Client: My target is a bacterial type II toxin-antitoxin system toxin of the RelE/ParE family, and I have a 93-residue minibinder for it.

Target: MFSIEYYNEAVQRDILALPAPLLARYAGLTRRMTIDGPNLAEPHTKAFGDGLFELRLKATNGIARVFYCTLVGRRIVMLHGSVKKTQTTPVRHRRLAEIRMRNVKKC

Starting design: QEDPMSKLLKEILSDKKAARKFGKYLRKRKVRTADQLVSVAKEFLKKNGLNDLYEKFKKISKKDLQKFTSNPEEVAGFIALFELYFSSKIIFQ

In silico complex, binder last:
């Protein structure tokens, strides 16, 4: 069974501050990830390679994206979450997630 | 704007120990519905000596409670939020 961990308190705070319908989606999908693994396939997840993933949340009140990575030992680490105004993910969000993925992999 | 029941639940979240205890309580009671969440929250506030929040709960009108309970996605979000607080681990302090 996989564990869900957060990069730091700010990442947790940002993700848990999602509007309630999106947060309910987040909880449901992350529960599935603990059982089925980090790749839930499209439309729920996008894989970028090197163990970097994007969780795609859609609910009545909007869209959110959560970047996460996989570590040895069945560990899933949440790296960055944001509410989206567009369908595309700005380059800066992915770059932040990649930096944080490097930091957790160094541990 | 934000209903009084949602505000009260967010006040529980402002105390991390209370939030974790409430999340564990919701899981043990297998809370799934809006009416269950409201009923269990009332019980939790009273039993845990959260008197200021319990008084705020008692002042919430039936109309405002019905507004909260008529939004099942919002209710599901709060249940999820408290359960996630219960099981969270942070890597970098």

How does the binder sit?

Consultant: The structures here are computed, and every verdict on binding is a prediction drawn from a modelled interface, with nothing measured. The binder's sixth helix lies against a helical face of the target, with Leu81, Leu84 and Tyr85 gathered around target Leu16. The binder's tail, Ser88 to Phe92, runs alongside target Tyr6 and Tyr7, pairing with them through backbone hydrogen bonds. Salt bridges join binder Lys16 to target Glu9 and binder Glu83 to target Arg31.

Client: What happens with binder Tyr25 to Met and Ser87 to Thr together?

Consultant: The design ranks about level with the start, which remains the running best. Position 25, in the second helix, has no lasting contact with the target as either residue, and Thr87 only grazes target Ile4.

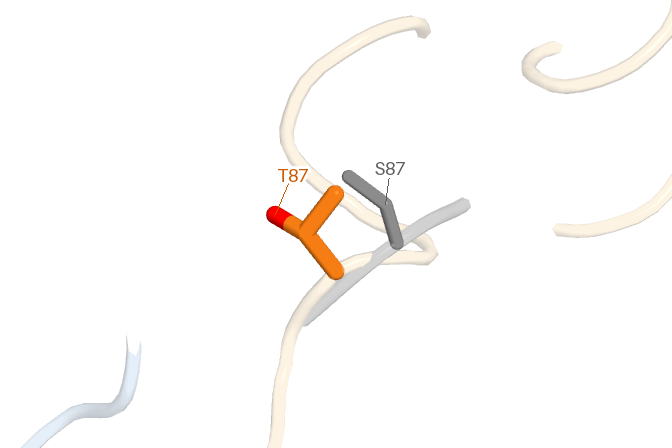
Ser87 to Thr, with the old side chain gray and the new one orange; target residues, blue in these close-ups, are too distant to appear here. Only one of the repeated predictions is pictured each time, with dashes for its possible hydrogen bonds; the text follows the consensus of the predictions, so the two can differ.

Client: And Ile90 to Leu?

Consultant: Predicted affinity is essentially unchanged, so Ile90 stays. Either isomer rests against target Asn8, Glu9 and Gln12, which suggests this tail position tolerates a shift in branching.

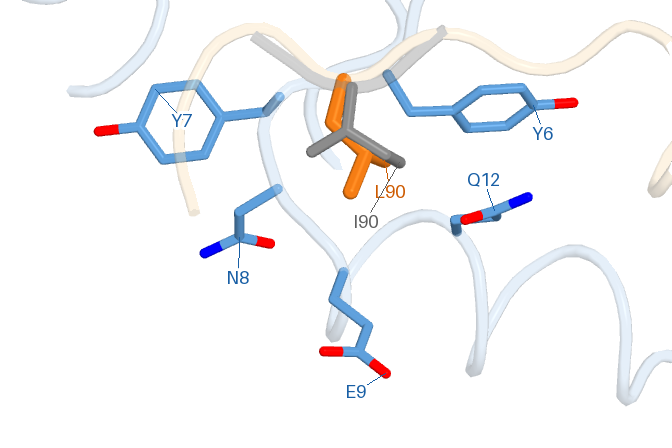
Ile90 to Leu, beside target Tyr6, Tyr7, Asn8, Glu9 and Gln12.

Client: What about Leu13 to Ala?

Consultant: That is a large predicted gain, and it becomes the running best. Neither residue, in the first helix, holds a steady contact with the target, though binder Leu84 now reaches target Leu23. A smaller side chain may let the helices settle better, but the contacts alone don't explain so large an effect.

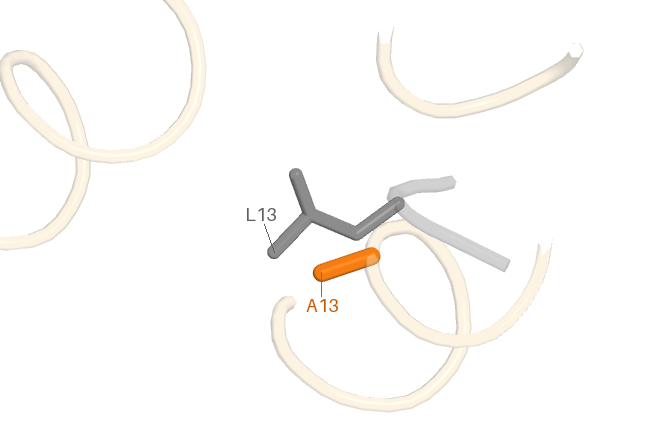
Leu13 to Ala, with no target residue near enough to draw.

Client: With Ala13 in place, how does Lys16 to Phe do?

Consultant: It ranks far worse and is dropped. Lys16, in the second helix, forms a salt bridge with target Glu9, whereas the uncharged ring merely brushes target Gln12. Giving up that pairing for so little may be the cost in this setting.

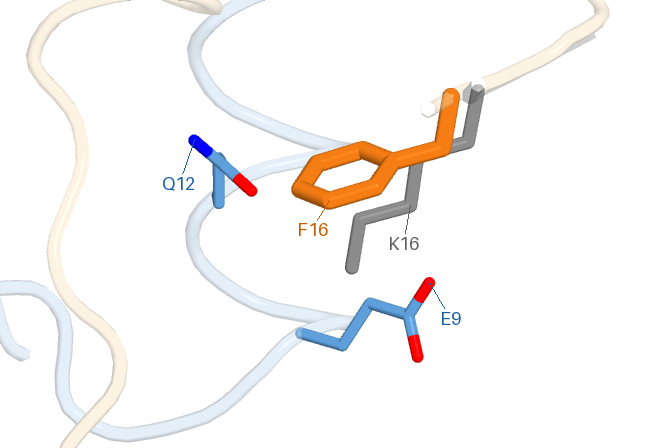
Lys16 to Phe, with target Glu9 and Gln12.

Client: Does Ile91 to Val matter?

Consultant: It scores about the same as the running best, which keeps Ile91. Valine preserves the backbone hydrogen bond to target Tyr6 and the packing against target Glu5 and Val77, and also touches target Tyr7.

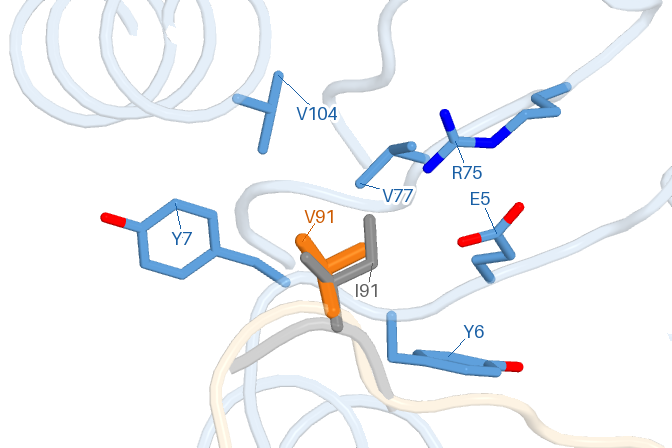
Ile91 to Val, among target residues including Glu5, Tyr6, Tyr7 and Val77.

Client: What does Leu84 to Gln do?

Consultant: Predicted affinity rises, and Gln84 joins Ala13 in the running best. Leucine lies against target Leu16, Leu23 and Tyr26, while glutamine lies against target Arg31. The binder's wider footing changes too: its Glu2 and Lys10 gain hydrogen bonds to the backbone of target Ala20 and Leu18 respectively, and its Glu73 leaves target Pro21. The polar side chain may favor a shifted pose whose new bonds outweigh the lost hydrophobic packing.

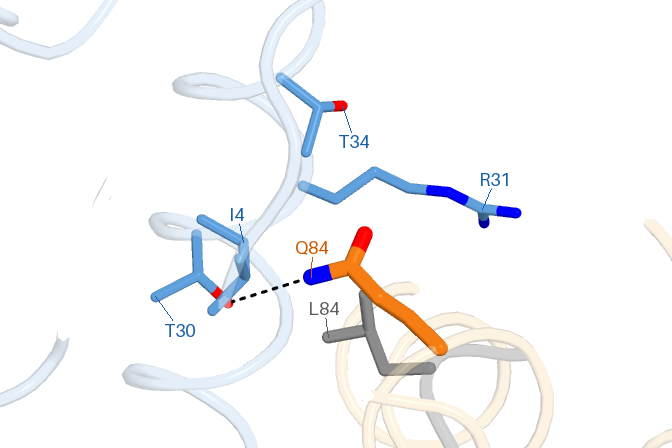
Leu84 to Gln, with the old binder overlaid on the new pose, near target Ile4, Thr30, Arg31 and Thr34.

Client: How about Ser14 to Ala?

Consultant: The ranking hardly moves, and Ser14 is retained. Neither version of this first-helix residue engages the target consistently in this comparison.

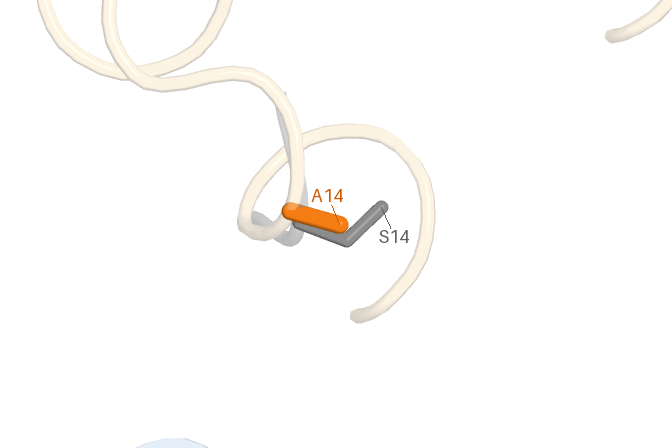
Ser14 to Ala, with no target residue within drawing range.

Client: What if Lys16 to Phe is made now that Gln84 is present?

Consultant: It is again a large predicted loss, so lysine stays. Here Lys16 only skims target Glu9 and Gln12, so a broken salt bridge cannot be the whole story. The ring does settle on target Gln12, but binder Phe78 and Ala80 lose target Ala24 and Ala27, and binder Tyr85 loses a hydrogen bond to target Gln12. The local contact seems to come at the sixth helix's expense.

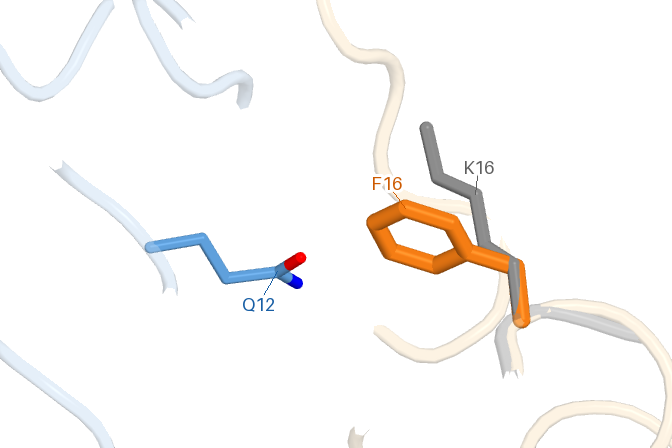
Lys16 to Phe beside target Gln12, with the old binder superimposed on the new pose.

Client: And Ile91 to Val on this running best?

Consultant: This time it ranks worse and is set aside. Ile91 here touches target Glu5, Val77 and Val104. Valine keeps the backbone bond to target Tyr6 and picks up target Tyr7, but gives up Glu5 and Val104, probably for lack of reach. A replacement that is neutral in one background can cost something in another.

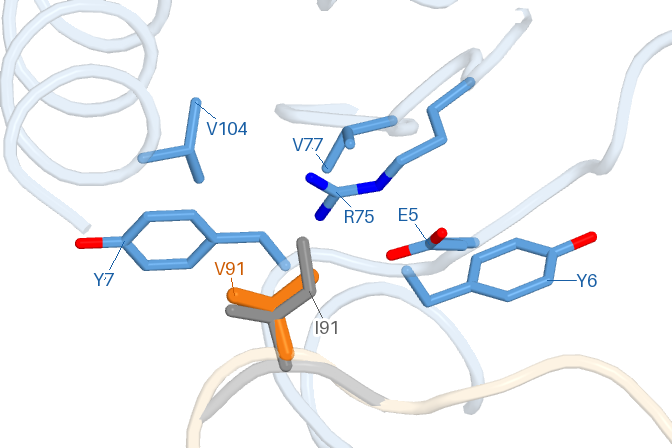
Ile91 to Val, with target residues including Glu5, Tyr7, Val77 and Val104.

Client: What comes of Leu81 to Asn?

Consultant: Predicted affinity falls sharply, and Leu81 stays. Leucine sits on target Leu23 and Ala27; asparagine sits by target Leu16 and Leu23, while binder Glu2 and Lys10 let go of target Ala20. An amide likely pays to shed water among side chains that offer it no hydrogen bond.

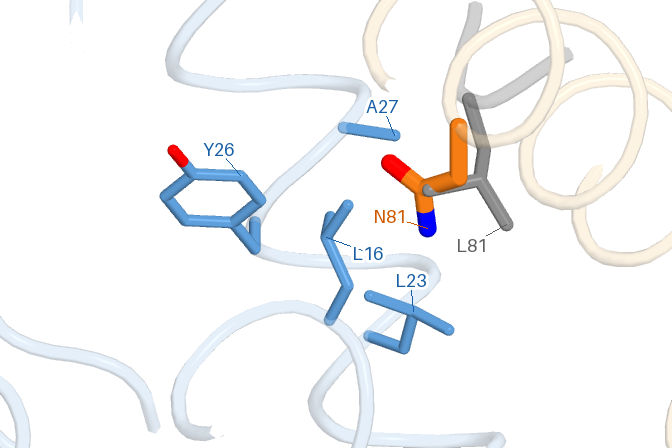
Leu81 to Asn, facing target Leu16, Leu23, Tyr26 and Ala27.

Client: How does Ala13 to Val fare?

Consultant: It scores far below the running best and is discarded. Alanine now lightly touches target Leu16, and valine packs against it more fully, but binder Tyr85 loses its hydrogen bonds with target Gln12 and binder Ala80 leaves target Ala27. Since alanine also outranks leucine, this spot appears to need a small side chain.

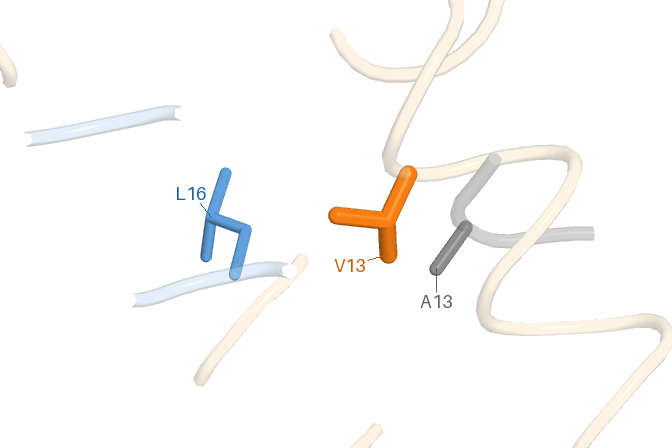
Ala13 to Val, next to target Leu16.

Client: What about Lys47 to Glu combined with Tyr85 to Gln?

Consultant: The pair ranks far worse, and neither is kept. Position 47, in the third helix, makes no stable target contact either way. Tyr85 lies against target Tyr6, Gln12 and Leu16 and hydrogen-bonds with Gln12, whereas glutamine retains just a glancing contact with Gln12. Losing the ring is the likelier cause, though the replacements aren't tested separately.

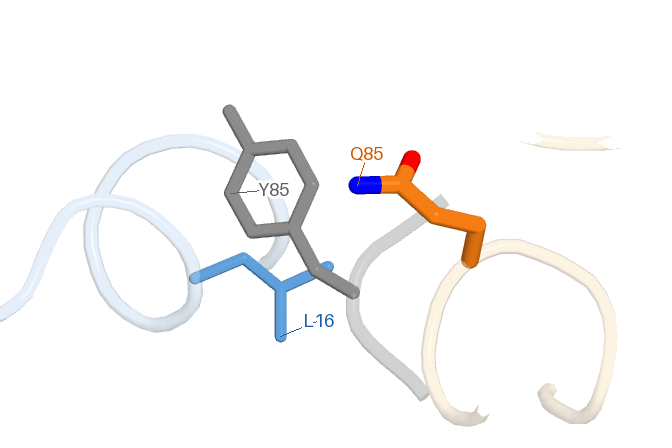
Tyr85 to Gln near target Leu16, with the old binder overlaid on the new pose.

Client: And Phe78 to Lys?

Consultant: A large predicted loss, so Phe78 remains. Its ring covers target Ala20 and Ala24, while lysine finds no steady partner, and binder Glu2 and Lys10 lose hydrogen bonds to the target backbone. Those small nonpolar residues presumably suit a broad hydrophobic group better than a flexible, charged one.

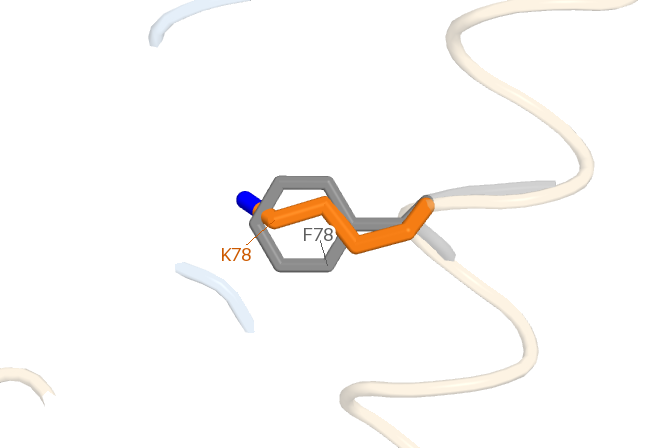
Phe78 to Lys, with the old binder placed on the new pose and no target residue close enough to show.

Client: What happens with Lys10 to Glu plus Glu73 to Pro?

Consultant: Predicted affinity falls steeply, and both are dropped. Lys10 hydrogen-bonds to the backbone of target Ala17 and Leu18, where a helix ends and exposed carbonyls generally welcome a positive charge. Glu10 bonds to the backbone of target Ala20 instead. Meanwhile, Pro73 forfeits the salt bridge that Glu73 makes with target Arg25 in this pose. Either replacement, or both, could be responsible.

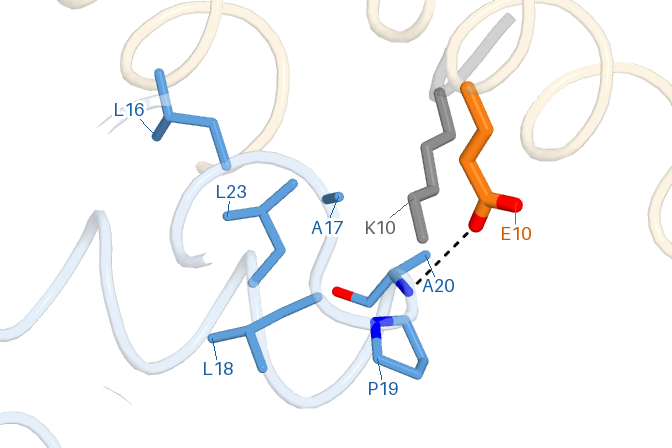
Lys10 to Glu, by target Leu16 through Ala20 and Leu23.

Client: How does Ser88 to Phe compare?

Consultant: It scores below the running best, so serine stays. Ser88 hydrogen-bonds to the backbone of target Ile4. Phenylalanine contacts target Ile4 and Tyr6 but has no hydroxyl for that bond, and binder Tyr85 loses its packing on target Tyr6 and its bonds with target Gln12. The new ring may crowd its neighbor.

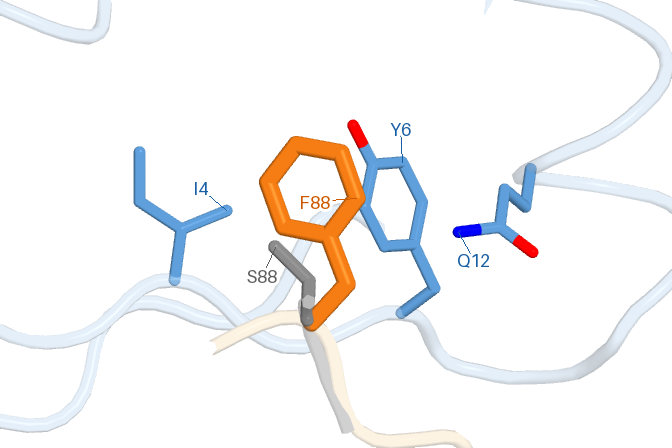
Ser88 to Phe, with target Ile4, Tyr6 and Gln12.

Client: What about Leu81 to Trp together with Ile90 to Ala?

Consultant: That design ranks far worse and goes no further. Tryptophan spreads across target Gln12, Ile15, Leu16, Leu23 and Tyr26, but leucine's contact with target Ala27 disappears, as do those of binder Phe78 with target Ala24 and binder Tyr85 with target Tyr6. Ala90 still touches target Asn8 and Glu9. I suspect the bulky ring props the interface apart, although trimming position 90 may contribute.

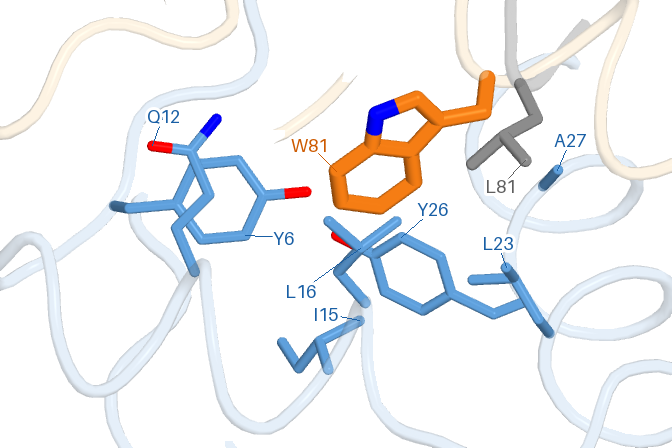
Leu81 to Trp, among target residues including Gln12, Ile15, Leu16, Leu23 and Tyr26.

Client: And Phe92 to Lys?

Consultant: The predicted loss is large, and Phe92 is kept. It nestles against target Tyr7, Asn103, Val104 and Cys107, with a backbone hydrogen bond to Tyr7. Lysine holds none of these, suggesting that the ring's packing also keeps the tail's backbone in place.

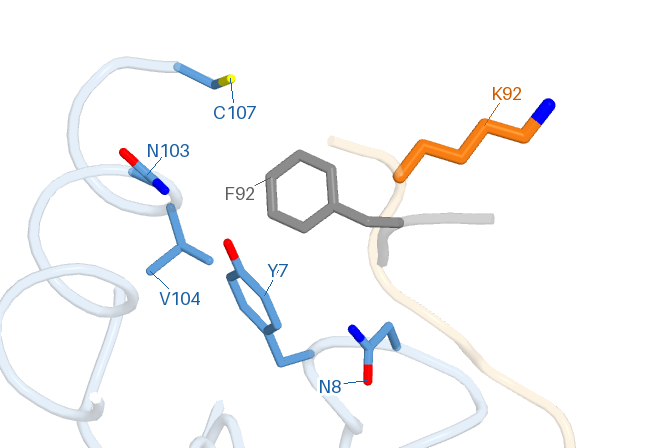
Phe92 to Lys, with target Tyr7, Asn8, Asn103, Val104 and Cys107.

Client: What does Lys16 to Phe do alongside Glu74 to Ile?

Consultant: Together they score above the running best and take its place. Phe16 rests on target Gln12, which lysine only skims. In the sixth helix, Glu74 touches target Ala24, whereas Ile74 lies on target Ala20 and Pro21, a nonpolar patch that plausibly suits it. Binder Ile90 also gains target Tyr6 and Gln12. Since Phe16 alone ranks far worse on the same background, adding Ile74 makes the difference, but whether Ile74 would do as well without Phe16 is unknown.

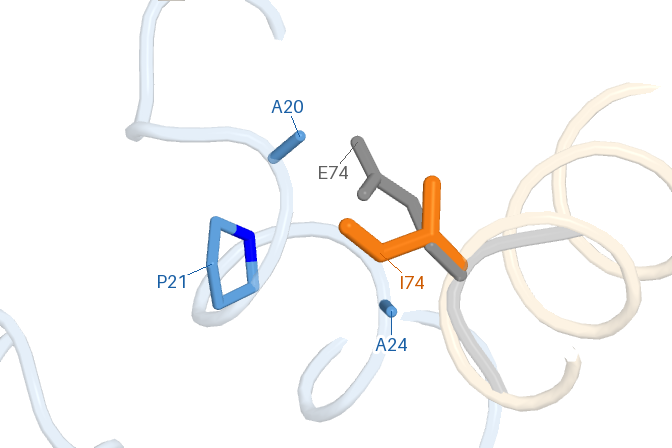
Glu74 to Ile near target Ala20, Pro21 and Ala24, with the old binder superimposed on the new pose.

Client: How about Ala80 to Phe?

Consultant: Predicted affinity falls a long way, so alanine stays. Ala80 fits against target Ala27. The ring extends to target Thr30, Arg31 and Thr34 instead, while binder Ile74 loses target Pro21, binder Ile90 loses target Tyr6, and binder Glu2 loses its bond to target Ala20. The helices probably pass too closely here for a large side chain.

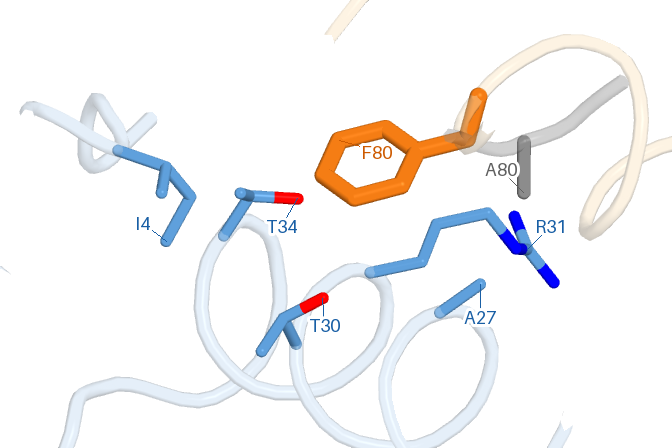
Ala80 to Phe, with target Ile4, Ala27, Thr30, Arg31 and Thr34.

Client: Which design is best overall?

Consultant: The one carrying Leu13 to Ala, Lys16 to Phe, Glu74 to Ile and Leu84 to Gln. It ranks far better than the start, and its interface is predicted with confidence, though real binding remains untested.

Final design: QEDPMSKLLKEIASDFKAARKFGKYLRKRKVRTADQLVSVAKEFLKKNGLNDLYEKFKKISKKDLQKFTSNPEIVAGFIALFEQYFSSKIIFQ

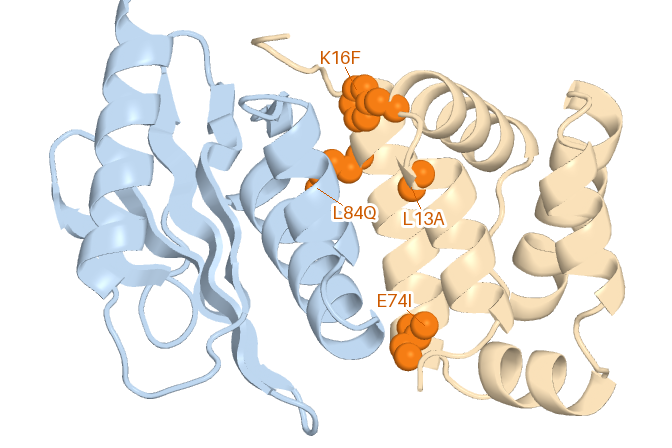
The whole final complex, with the target pale blue, the binder pale orange and the side chains that differ from the start as orange spheres.

Client: So what does this target want from a binder?

Consultant: The predictions favor a closely fitted helix and a tail paired with the target's backbone. Along the helix, they favor nonpolar side chains of suitable size: binder Ile74 on target Ala20 and Pro21, binder Phe78 by target Leu23, a small binder Ala80 against target Ala27, and a medium-sized binder Leu81 on target Leu23, Tyr26 and Ala27. Further along, hydrogen bonding joins in, with binder Gln84 bonding to target Tyr6 and Thr30 in the final model, and the aromatic binder Tyr85 engaging target Tyr6 and Gln12.

In the tail, they favor a small hydrogen-bonding residue at 88, isoleucine's reach at 91 and an aromatic anchor at 92, with the backbone bonds to target Tyr6 and Tyr7 intact. In the binder's first helix, position 13 does best small, and Lys10 seems worth keeping for its bonds to the target backbone.

On the binder, they disfavor lysine at 78 or 92, asparagine and probably tryptophan at 81, added bulk at 13, 80 or 88, and Phe16 without Ile74. A larger side chain often gains contacts of its own while others lose theirs, so each replacement is best judged across the whole modelled interface.